# Reading a nanobody's interface with a cold shock domain

The target is a cold shock domain (CSD) protein from Candidatus Bathyarchaeota, possibly one domain of a longer chain. Cold shock domains are small folds best known for binding single-stranded nucleic acids. The binder is a nanobody, a single antibody domain that reaches its target mostly through three loops, CDR1, CDR2 and CDR3. Both chains are numbered sequentially from the first residue shown, so the nanobody numbers do not follow an antibody scheme.

Target sequence: MEVRGPLKGTVKRWLTGRGYGFIEPDEGEKEVFVHHSEIGGLYELKEGQRVEFEVQSTYRGPRAVNVKLEE

Starting nanobody: QVQLQESGGGLVQAGGSLRLSCAASGNVSSILETGWYRQAPGKERELVASITFDGITVYADSVKGRFTISRDNAKNTVYLQMNSLKPEDTAVYYCAAVTFNSASVSLEGPEYYKYWGQGTQVTVSS

Co-folded model of the target and the binder:
Amino acid sequence: MEVRGPLKGTVKRWLTGRGYGFIEPDEGEKEVFVHHSEIGGLYELKEGQRVEFEVQSTYRGPRAVNVKLEE
Amino acid sequence: QVQLQESGGGLVQAGGSLRLSCAASGNVSSILETGWYRQAPGKERELVASITFDGITVYADSVKGRFTISRDNAKNTVYLQMNSLKPEDTAVYYCAAVTFNSASVSLEGPEYYKYWGQGTQVTVSS
């Protein structure tokens, strides 16, 4: 289980009724999937929020983990 | 790549039930969400129900309480149990999927789903 980061990015979209979203990293070319279980005590993210996160490689592809709002 | 094959459509009297199946093959572990869409003649495709890879479900208001989406991971198959069918449920029903790699935040509605089955006809007679 390999984890890269921390990275910074912007929440590109959050699909509230489905419990997941996508983060656009400041560096790199592809949005990164984020599941609601990785946003700590937050119930949801909002488009445009700035976040710090790590990227975990999984058999389904990369996903954001340990997502926190950037202060 | 993902391939989807629907089955279970047919003719049924109002008040009856059908179960649709969507068998997935190919890179099935890459599926983020699977959904059922329907299209009646002269109408746009509309979402009926969807299920995420981790089991979160969404239903159109018109089918809540009557239809149930479920998944059998051992068979890579998503089901739509349709109860208390009405003539207005008559449509071609399509299975659709989006993968973790194909999901695009710019796409909405049916265009969010990259992979589609060929459709199965459901006809509910009065």
């Amino acid at each position: 289980m390999e984890v890269r980061g921390p990275l910074k990015g912007t929440v590109k979209r959050w699909l509230t009724g489905r419990g997941y979203g996508f983060i656009e990293p400041d560096e790199g070319e592809k949005e990164v999937f984020v599941h609601h279980s990785e946003i700590g005590g937050l119930y949801e993210l909002k488009e445009g929020q700035r976040v710090e996160f790590e990227v975990q490689s999984t058999y389904r592809g990369p996903r954001a983990v340990n997502v926190k709002l950037e202060e | 790549q993902v391939q989807l094959q629907e089955s279970g459509g047919g003719l049924v009297q109002a008040g009856g039930s059908l179960r649709l199946s969507c068998a997935a093959s190919g890179n099935v572990s890459s599926i983020l969400e699977t959904g059922w869409y329907r299209q009646a003649p002269g109408k746009e495709r509309e979402l009926v129900a969807s299920i995420t890879f981790d089991g979160i479900t969404v239903y159109a208001d018109s089918v809540k309480g009557r239809f149930t989406i479920s998944r059998d991971n051992a068979k890579n198959t998503v089901y739509l149990q349709m109860n208390s069918l009405k003539p207005e449920d008559t449509a071609v029903y399509y299975c659709a999927a989006v993968t973790f790699n194909s999901a695009s935040v710019s796409l909405e509605g049916p265009e969010y789903y990259k992979y589609w089955g060929q459709g199965t006809q459901v006809t509910v007679s009065s």

The structures and binding outcomes here all come from computation; nothing has been measured in a laboratory.

In the starting model, the nanobody sits on a target surface that mixes aromatic rings (Y20, F22, F33, H35) with positive charge (K12, R13, R18, R60). From CDR1, binder L32 rests against target Y20 and F33, while E33 forms a salt bridge with R18 and a hydrogen bond with Y20. From CDR2, F53 covers F33, H35 and R60, D54 hydrogen-bonds to H35, and T52 and I56 lean on R18. CDR3 adds F100 against F33 and R60, A103 against F22, V105 against K12, R13 and F22, and Y112 against L15 with a hydrogen bond to Y20. The backbones of S29 and L107 bond to R60 and R13.

Each design below is compared with the parent sequence, meaning the best design so far.

## 1. V58->I + F100->W

Binder V58, in CDR2, only grazes target G17 and R18. F100, in CDR3, lies against F33 and R60. The first substitution adds a little bulk to an aliphatic side chain; the second exchanges one aromatic ring for a larger one.

With V58->I + F100->W on this binder, the prediction is looser binding to the target. The parent sequence stays as it was. The model does not settle on a trustworthy placement for the new design, so its contacts can't be read. One possibility is that the larger side chains fit poorly, but the pair can't be separated.

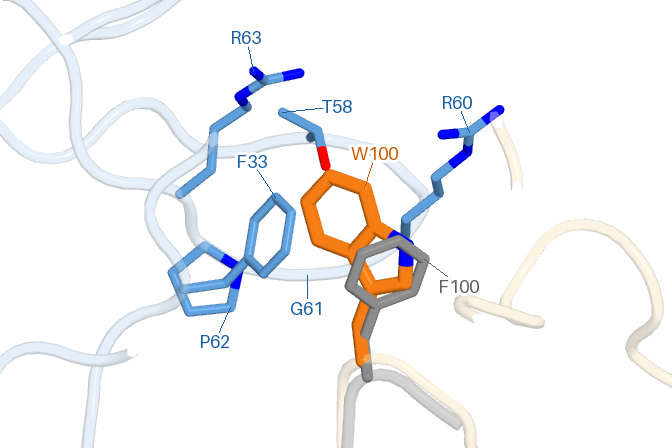
Close-up of F100->W near target residues F33, R60 and P62, with the old side chain in gray, the new one in orange and the target's residues in blue. Dashes in these pictures mark polar contacts in a single prediction; the description keeps to bonds found in a majority of the models.

## 2. S29->P

S29 sits in CDR1, where its backbone hydrogen-bonds to target R60. Proline has no backbone N-H and is more rigid than serine.

S29->P: no real change in predicted binding. The parent sequence is kept. P29 loses the hydrogen bond and makes only light contact with R60, which suggests that this bond contributes little to the predicted strength.

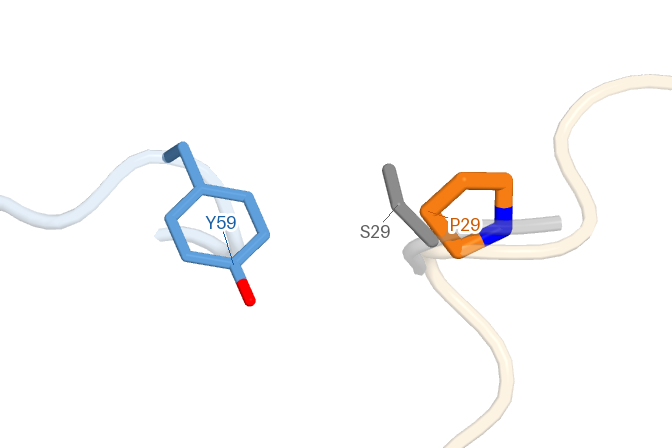
Close-up of S29->P, with target residue Y59 drawn.

## 3. F53->H + V105->Q

F53, in CDR2, covers target F33, H35 and R60. V105, in CDR3, touches K12, R13 and F22. Both substitutions bring in more polar side chains: histidine for phenylalanine, glutamine for valine.

It is F53->H + V105->Q that is being evaluated, and the resulting binder is predicted to be a much looser binder of the target than the parent sequence, which therefore stands. No reliable interface emerges from the model. Losing greasy surface at two contact points is a plausible cause, though the share of each substitution is unknown.

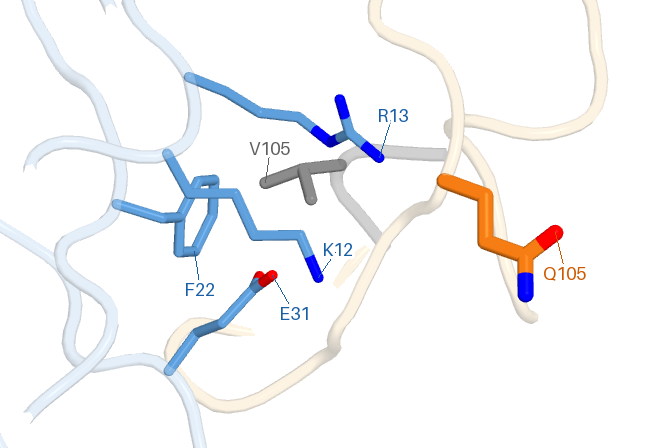
Close-up of V105->Q among target residues K12, R13, F22 and E31.

## 4. D54->L + L107->Y

D54, in CDR2, hydrogen-bonds to target H35 and lies against it. L107, in CDR3, uses its backbone to bond to R13. Here a charged side chain becomes a greasy one, and a leucine becomes a bulkier tyrosine.

Predicted binding by the D54->L + L107->Y design trails that of the parent sequence, which is carried forward unchanged. The new pose is too uncertain to interpret. Leucine cannot make aspartate's side-chain hydrogen bonds, which may be part of the problem, but the effect of L107->Y is not isolated.

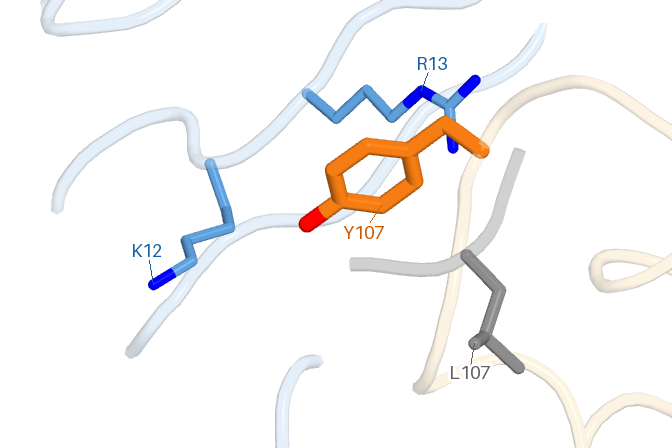
Close-up of L107->Y laid onto the earlier design's pose, with target residues K12 and R13.

## 5. Y112->V

Y112 sits in CDR3, where it rests against target L15 and hydrogen-bonds to Y20. Valine is smaller, and it has neither the ring nor the hydroxyl.

For the Y112->V design, we'd expect binding to be weaker than the parent sequence's, so the parent remains in place. The model offers no dependable contacts for V112. Since this is a single substitution, the predicted loss belongs to position 112, and the missing ring and hydroxyl are the likely reasons.

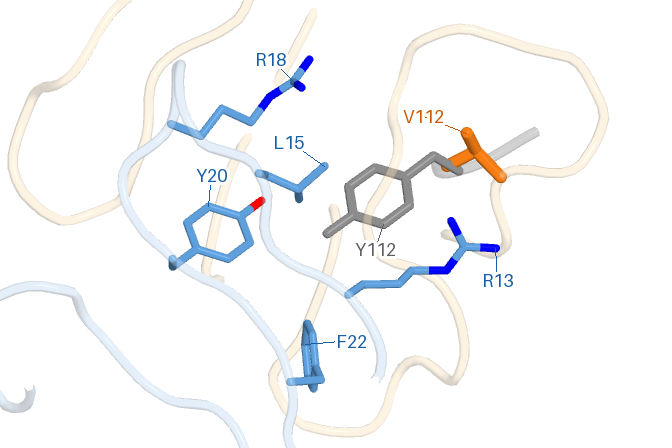
Close-up of Y112->V, with target residues L15, R18, Y20 and F22 among those drawn.

## 6. V105->F + Y112->R

V105 touches target K12, R13 and F22; Y112 lies against L15 and hydrogen-bonds to Y20. This design puts a large aromatic ring at the first position and a positive charge at the second.

With V105->F + Y112->R on this binder, predicted binding to the target is about the same as the parent's. The parent sequence does not change. F105 still covers R13 and F22 and gains a backbone hydrogen bond to R13, but loses K12. R112 keeps a hydrogen bond to Y20 while sitting close to target R18, and two positive charges repel. A gain at one position may be offsetting a cost at the other, which this pair alone cannot show.

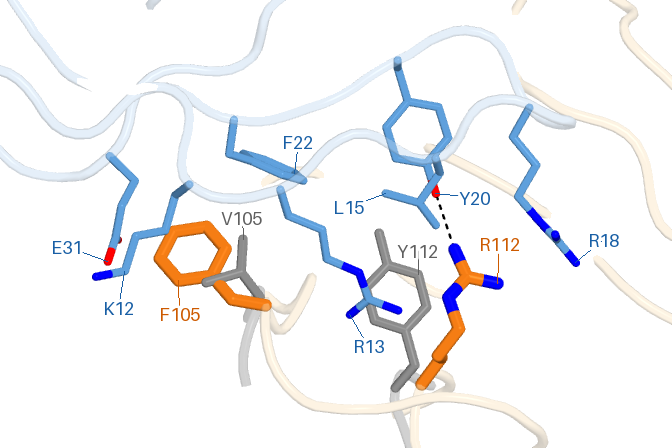
Close-up of V105->F + Y112->R, with target residues R13, R18, Y20 and F22 among those drawn.

## 7. F100->M

F100 lies against target F33 and R60. Methionine is also greasy, but it is flexible and has no ring.

F100->M: a worse binder, by prediction. The parent sequence is retained. The modelled interface is not firm enough to list new contacts. Losing the aromatic ring beside F33 and R60 is a reasonable explanation, since rings can stack on other rings and on arginine.

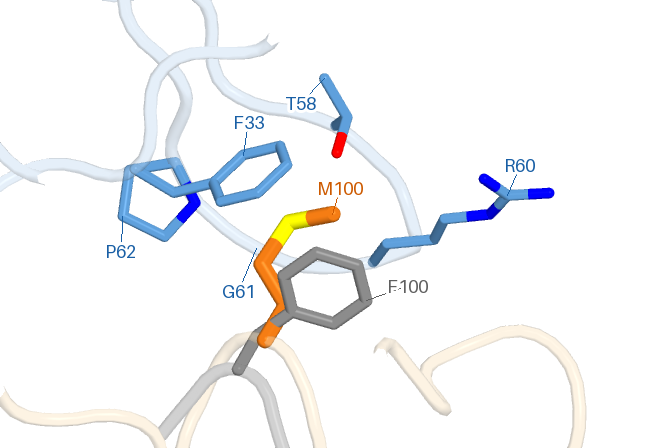
Close-up of F100->M, with target residues F33, R60, G61 and P62 among those drawn.

## 8. V105->F

V105 again, this time alone. It starts from contacts with target K12, R13 and F22, and the substitution replaces a small aliphatic side chain with a large aromatic one.

It is V105->F that is being evaluated, and the resulting binder is predicted to be a tighter binder of the target than the parent sequence. It becomes the new parent. F105 keeps all three neighbors, reaches E24 and E31 as well, and its backbone hydrogen-bonds to E31. The larger greasy surface probably helps.

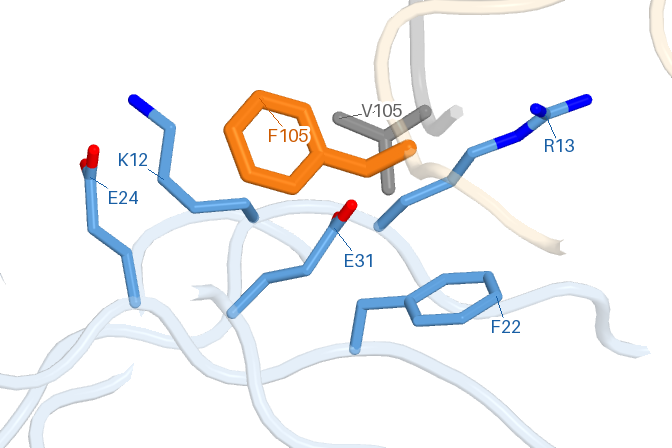
Close-up of V105->F among target residues K12, R13, F22, E24 and E31.

## 9. V58->L + L107->M

V58 makes slight contact with target G17 and R18, and the backbone of L107 bonds to R13. Both substitutions swap one greasy side chain for another.

Predicted binding by the V58->L + L107->M design falls far behind that of the parent sequence, which stays, F105 included. The model gives no trustworthy pose, and the earlier contacts do not explain so large a drop. Shape may matter more than greasiness here, but the two changes can't be told apart.

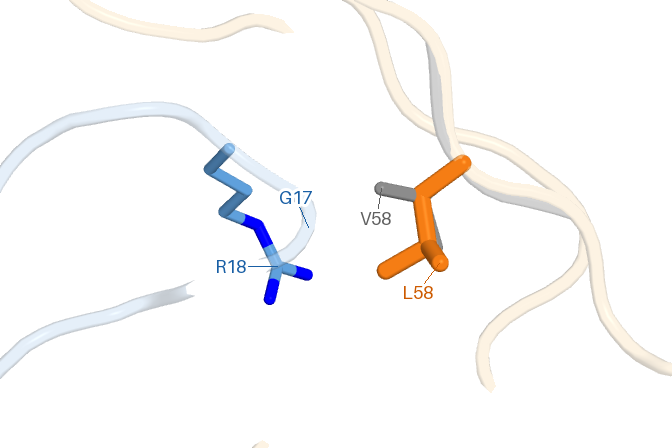
Close-up of V58->L laid onto the earlier design's pose, with target residues G17 and R18.

## 10. N101->F

N101, in CDR3, lightly brushes target R60 and G61. Phenylalanine replaces its polar side chain with a ring.

For the N101->F design, we'd expect binding to be on par with the parent sequence's, and the parent is not replaced. F101 does settle against R60, G61 and P62, and S29 now reaches Y59. The added contact brings no predicted benefit, a reminder that more touching is not always tighter binding.

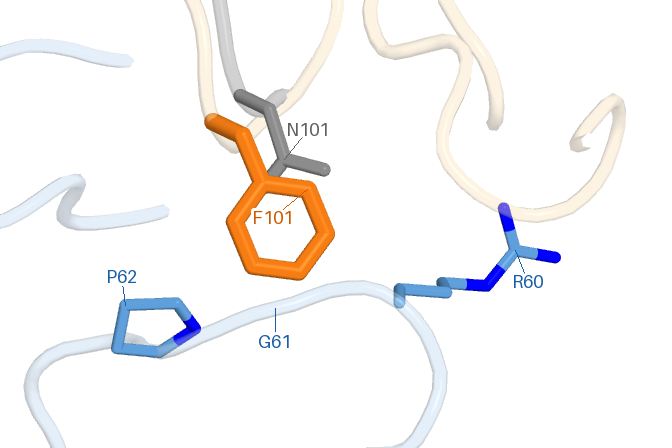
Close-up of N101->F beside target residues R60, G61 and P62.

## 11. L32->I + I56->S

L32, in CDR1, rests against target Y20 and F33. I56, in CDR2, lies along R18. The first substitution only moves a branch in the side chain; the second replaces a greasy residue with a small polar one.

With L32->I + I56->S on this binder, the prediction is much looser binding to the target. The parent sequence holds. No dependable contacts can be read from the new model. The loss of I56's greasy surface is a likely contributor, but L32->I may matter too.

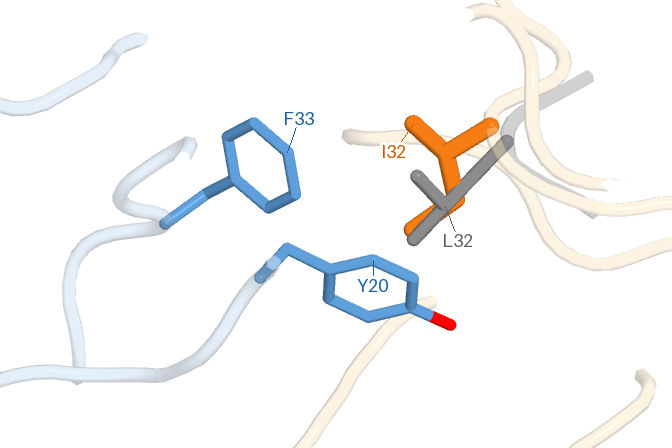
Close-up of L32->I beside target residues Y20 and F33.

## 12. S50->A + E108->T

S50, at the CDR2 end of the interface, just reaches target R18. E108, in CDR3, just reaches R13. Alanine removes a hydroxyl, and threonine removes a negative charge.

S50->A + E108->T: a better binder, by prediction. Both substitutions are carried into the new parent. The direct contacts of A50 and T108 remain as slight as before. The visible gain is elsewhere, where binder Y113 now hydrogen-bonds to R18. That may help, but the contacts don't show which substitution is responsible.

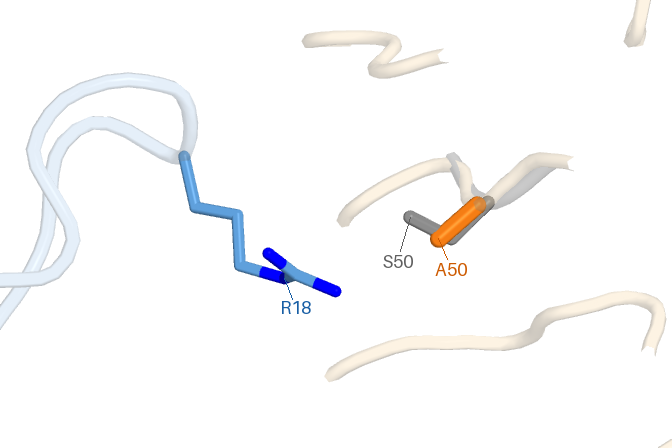
Close-up of S50->A beside target residue R18.

## 13. S29->Y + F105->R

In the current parent, S29 lightly touches target Y59 and R60. F105 lies against K12, R13, F22 and E31, with a backbone hydrogen bond to E31. This design places a ring at 29 and a positive charge at 105.

It is S29->Y + F105->R that is being evaluated, and the resulting binder is predicted to be a looser binder of the target than the parent sequence, which is kept. Y29 does gain contact with Y59 and a backbone bond to R60. R105, however, retains only a faint touch on E31, and nearby V58 and S104 lose contacts too. A positive charge is probably unwelcome beside K12 and R13.

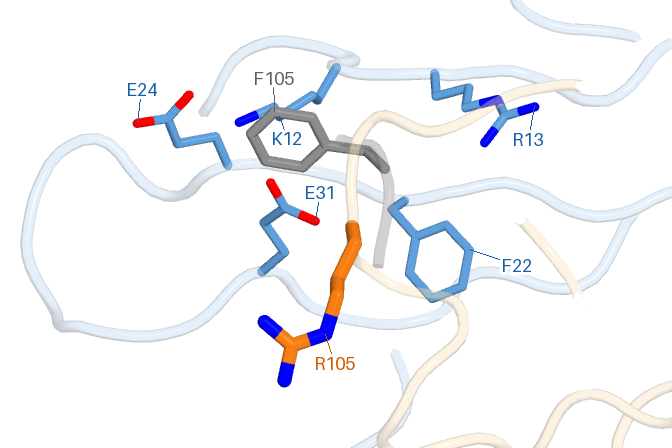
Close-up of F105->R among target residues K12, R13, F22, E24 and E31.

## 14. E33->Q + F105->Y

E33, in CDR1, makes a salt bridge with target R18 and a hydrogen bond to Y20. F105 has the contacts just described. Glutamine keeps nearly the same size as glutamate but loses the charge; tyrosine adds a hydroxyl to the ring.

Predicted binding by the E33->Q + F105->Y design falls far short of the parent sequence's, and the parent carries on. The model reaches no firm pose. Neutral glutamine cannot form a salt bridge with R18, which is a likely part of the loss, though F105->Y may share in it.

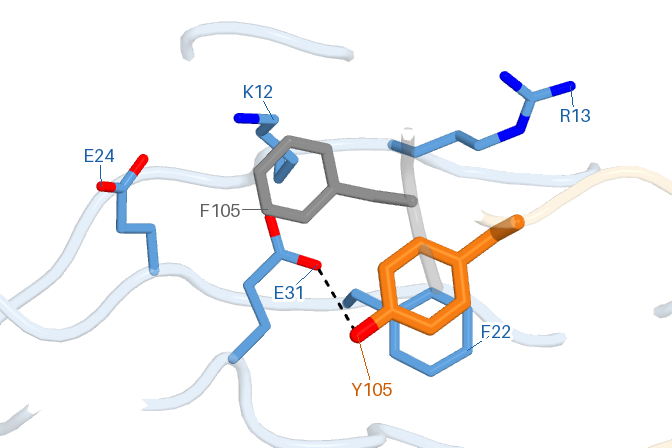
Close-up of F105->Y among target residues K12, R13, F22, E24 and E31.

## 15. S29->A

S29 still makes only light contact with target Y59 and R60. Alanine simply removes its hydroxyl.

For the S29->A design, we'd expect binding to be on par with the parent sequence's, so nothing is carried forward. A29 makes a backbone hydrogen bond to R60, which needs no particular side chain. The serine hydroxyl seems to matter little.

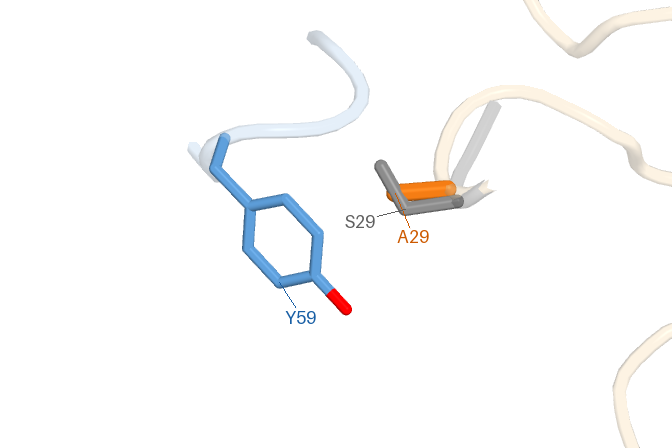
Close-up of S29->A, with target residue Y59 drawn.

## 16. V58->N + Y112->F

V58 now lies against target G17 and R18, and Y112 both covers Y20 and hydrogen-bonds to it. Asparagine makes position 58 polar; phenylalanine keeps the ring at 112 but drops the hydroxyl.

With V58->N + Y112->F on this binder, the prediction is again much looser binding to the target. The parent sequence remains. N58 and F112 both have weakened contacts, the hydrogen bond to Y20 is gone, and F105 loses K12. Without its hydroxyl, F112 cannot replace that side-chain bond, but the polar change at 58 may also contribute.

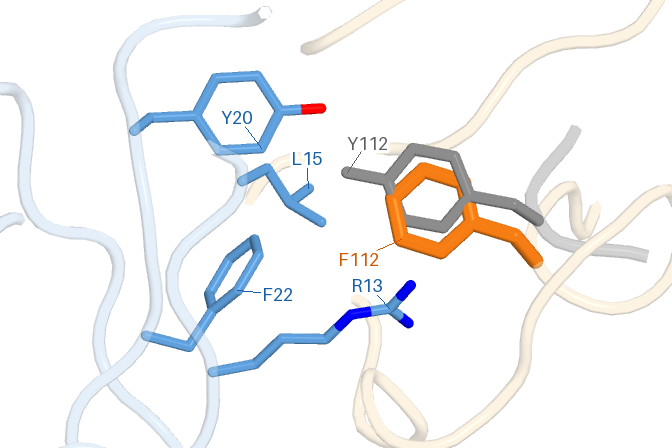
Close-up of Y112->F among target residues R13, L15, Y20 and F22.

## 17. F105->A

F105 covers target K12, R13, F22 and E31, with its backbone bonded to E31. Alanine cuts the side chain back to a single methyl group.

F105->A: a better binder, by prediction, and the new parent sequence. A105 still touches K12, R13 and F22 and keeps the backbone bond to E31, while S104 loses its own hydrogen bond to E31. The contacts don't explain the gain, since there are fewer of them. Perhaps a small side chain simply sits more comfortably here.

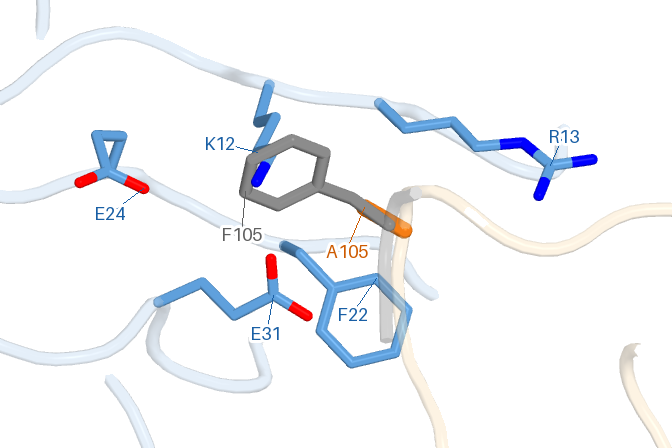
Close-up of F105->A among target residues K12, R13, F22, E24 and E31.

## 18. Y112->L

Y112 rests against target L15 and Y20 and hydrogen-bonds to Y20. Leucine is greasy and fairly large, but it has no ring or hydroxyl.

It is Y112->L that is being evaluated, and the resulting binder is predicted to be a far looser binder of the target than the parent sequence, which is unchanged. L112 keeps L15 but loses both interactions with Y20. V58 and Y113 also lose contacts with R18. Greasiness alone does not appear to replace tyrosine here.

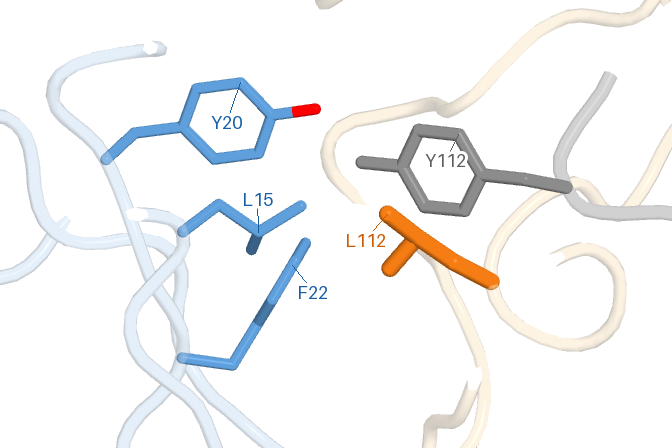
Close-up of Y112->L beside target residues L15, Y20 and F22.

## The best design

The overall best is the F105->A design. Relative to the start, it carries S50->A, V105->A and E108->T, and it is predicted to bind much more tightly.

Best sequence: QVQLQESGGGLVQAGGSLRLSCAASGNVSSILETGWYRQAPGKERELVAAITFDGITVYADSVKGRFTISRDNAKNTVYLQMNSLKPEDTAVYYCAAVTFNSASASLTGPEYYKYWGQGTQVTVSS

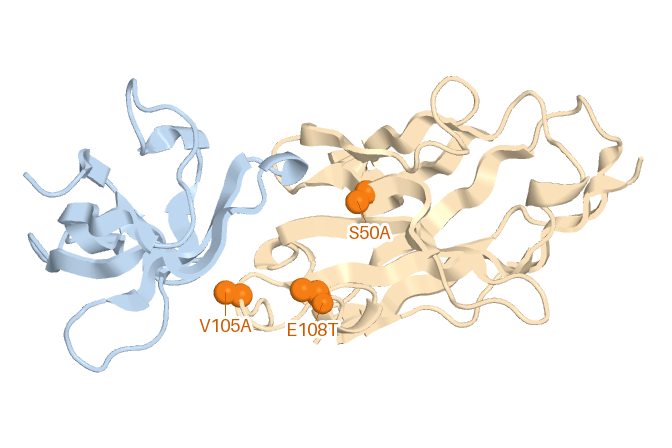
The whole final complex, with the target in pale blue, the binder in pale orange and the side chains that differ from the start shown as orange spheres.

## What this target wants from a binder

The predictions favor a binder that matches the target's mix of rings and positive charge. The clearest requirement is tyrosine at binder position 112, against target L15 and Y20. Valine and leucine each look worse there on their own, and the designs with arginine or phenylalanine bring no gain, although those came with other changes. Position 100 favors phenylalanine against F33 and R60: methionine alone is predicted to be worse, and tryptophan also does poorly, though alongside V58->I.

Position 105, near K12, R13 and F22, favors a nonpolar side chain. Phenylalanine improves on valine, and alanine improves on phenylalanine, so size is not a simple guide. Glutamine, arginine and tyrosine all appear in weaker designs, each with a partner substitution that shares the doubt.

A negative charge at 33 suits target R18, and an aspartate at 54 suits H35. Greasy side chains at 32, 53 and 56 fit the surfaces they cover. These are sensible residues to keep, but they were changed only in pairs, so the evidence is suggestive. The same caution applies to V58 and L107, where even greasy replacements appear in weaker designs.

Position 29 is tolerant: proline and alanine make little predicted difference. Filling position 101 with a ring adds contact without predicted benefit. S50->A and E108->T are worth keeping together, since their separate effects are unknown. Above all, the predictions advise against adding positive charge beside K12, R13 or R18, and against judging a substitution by its number of contacts alone.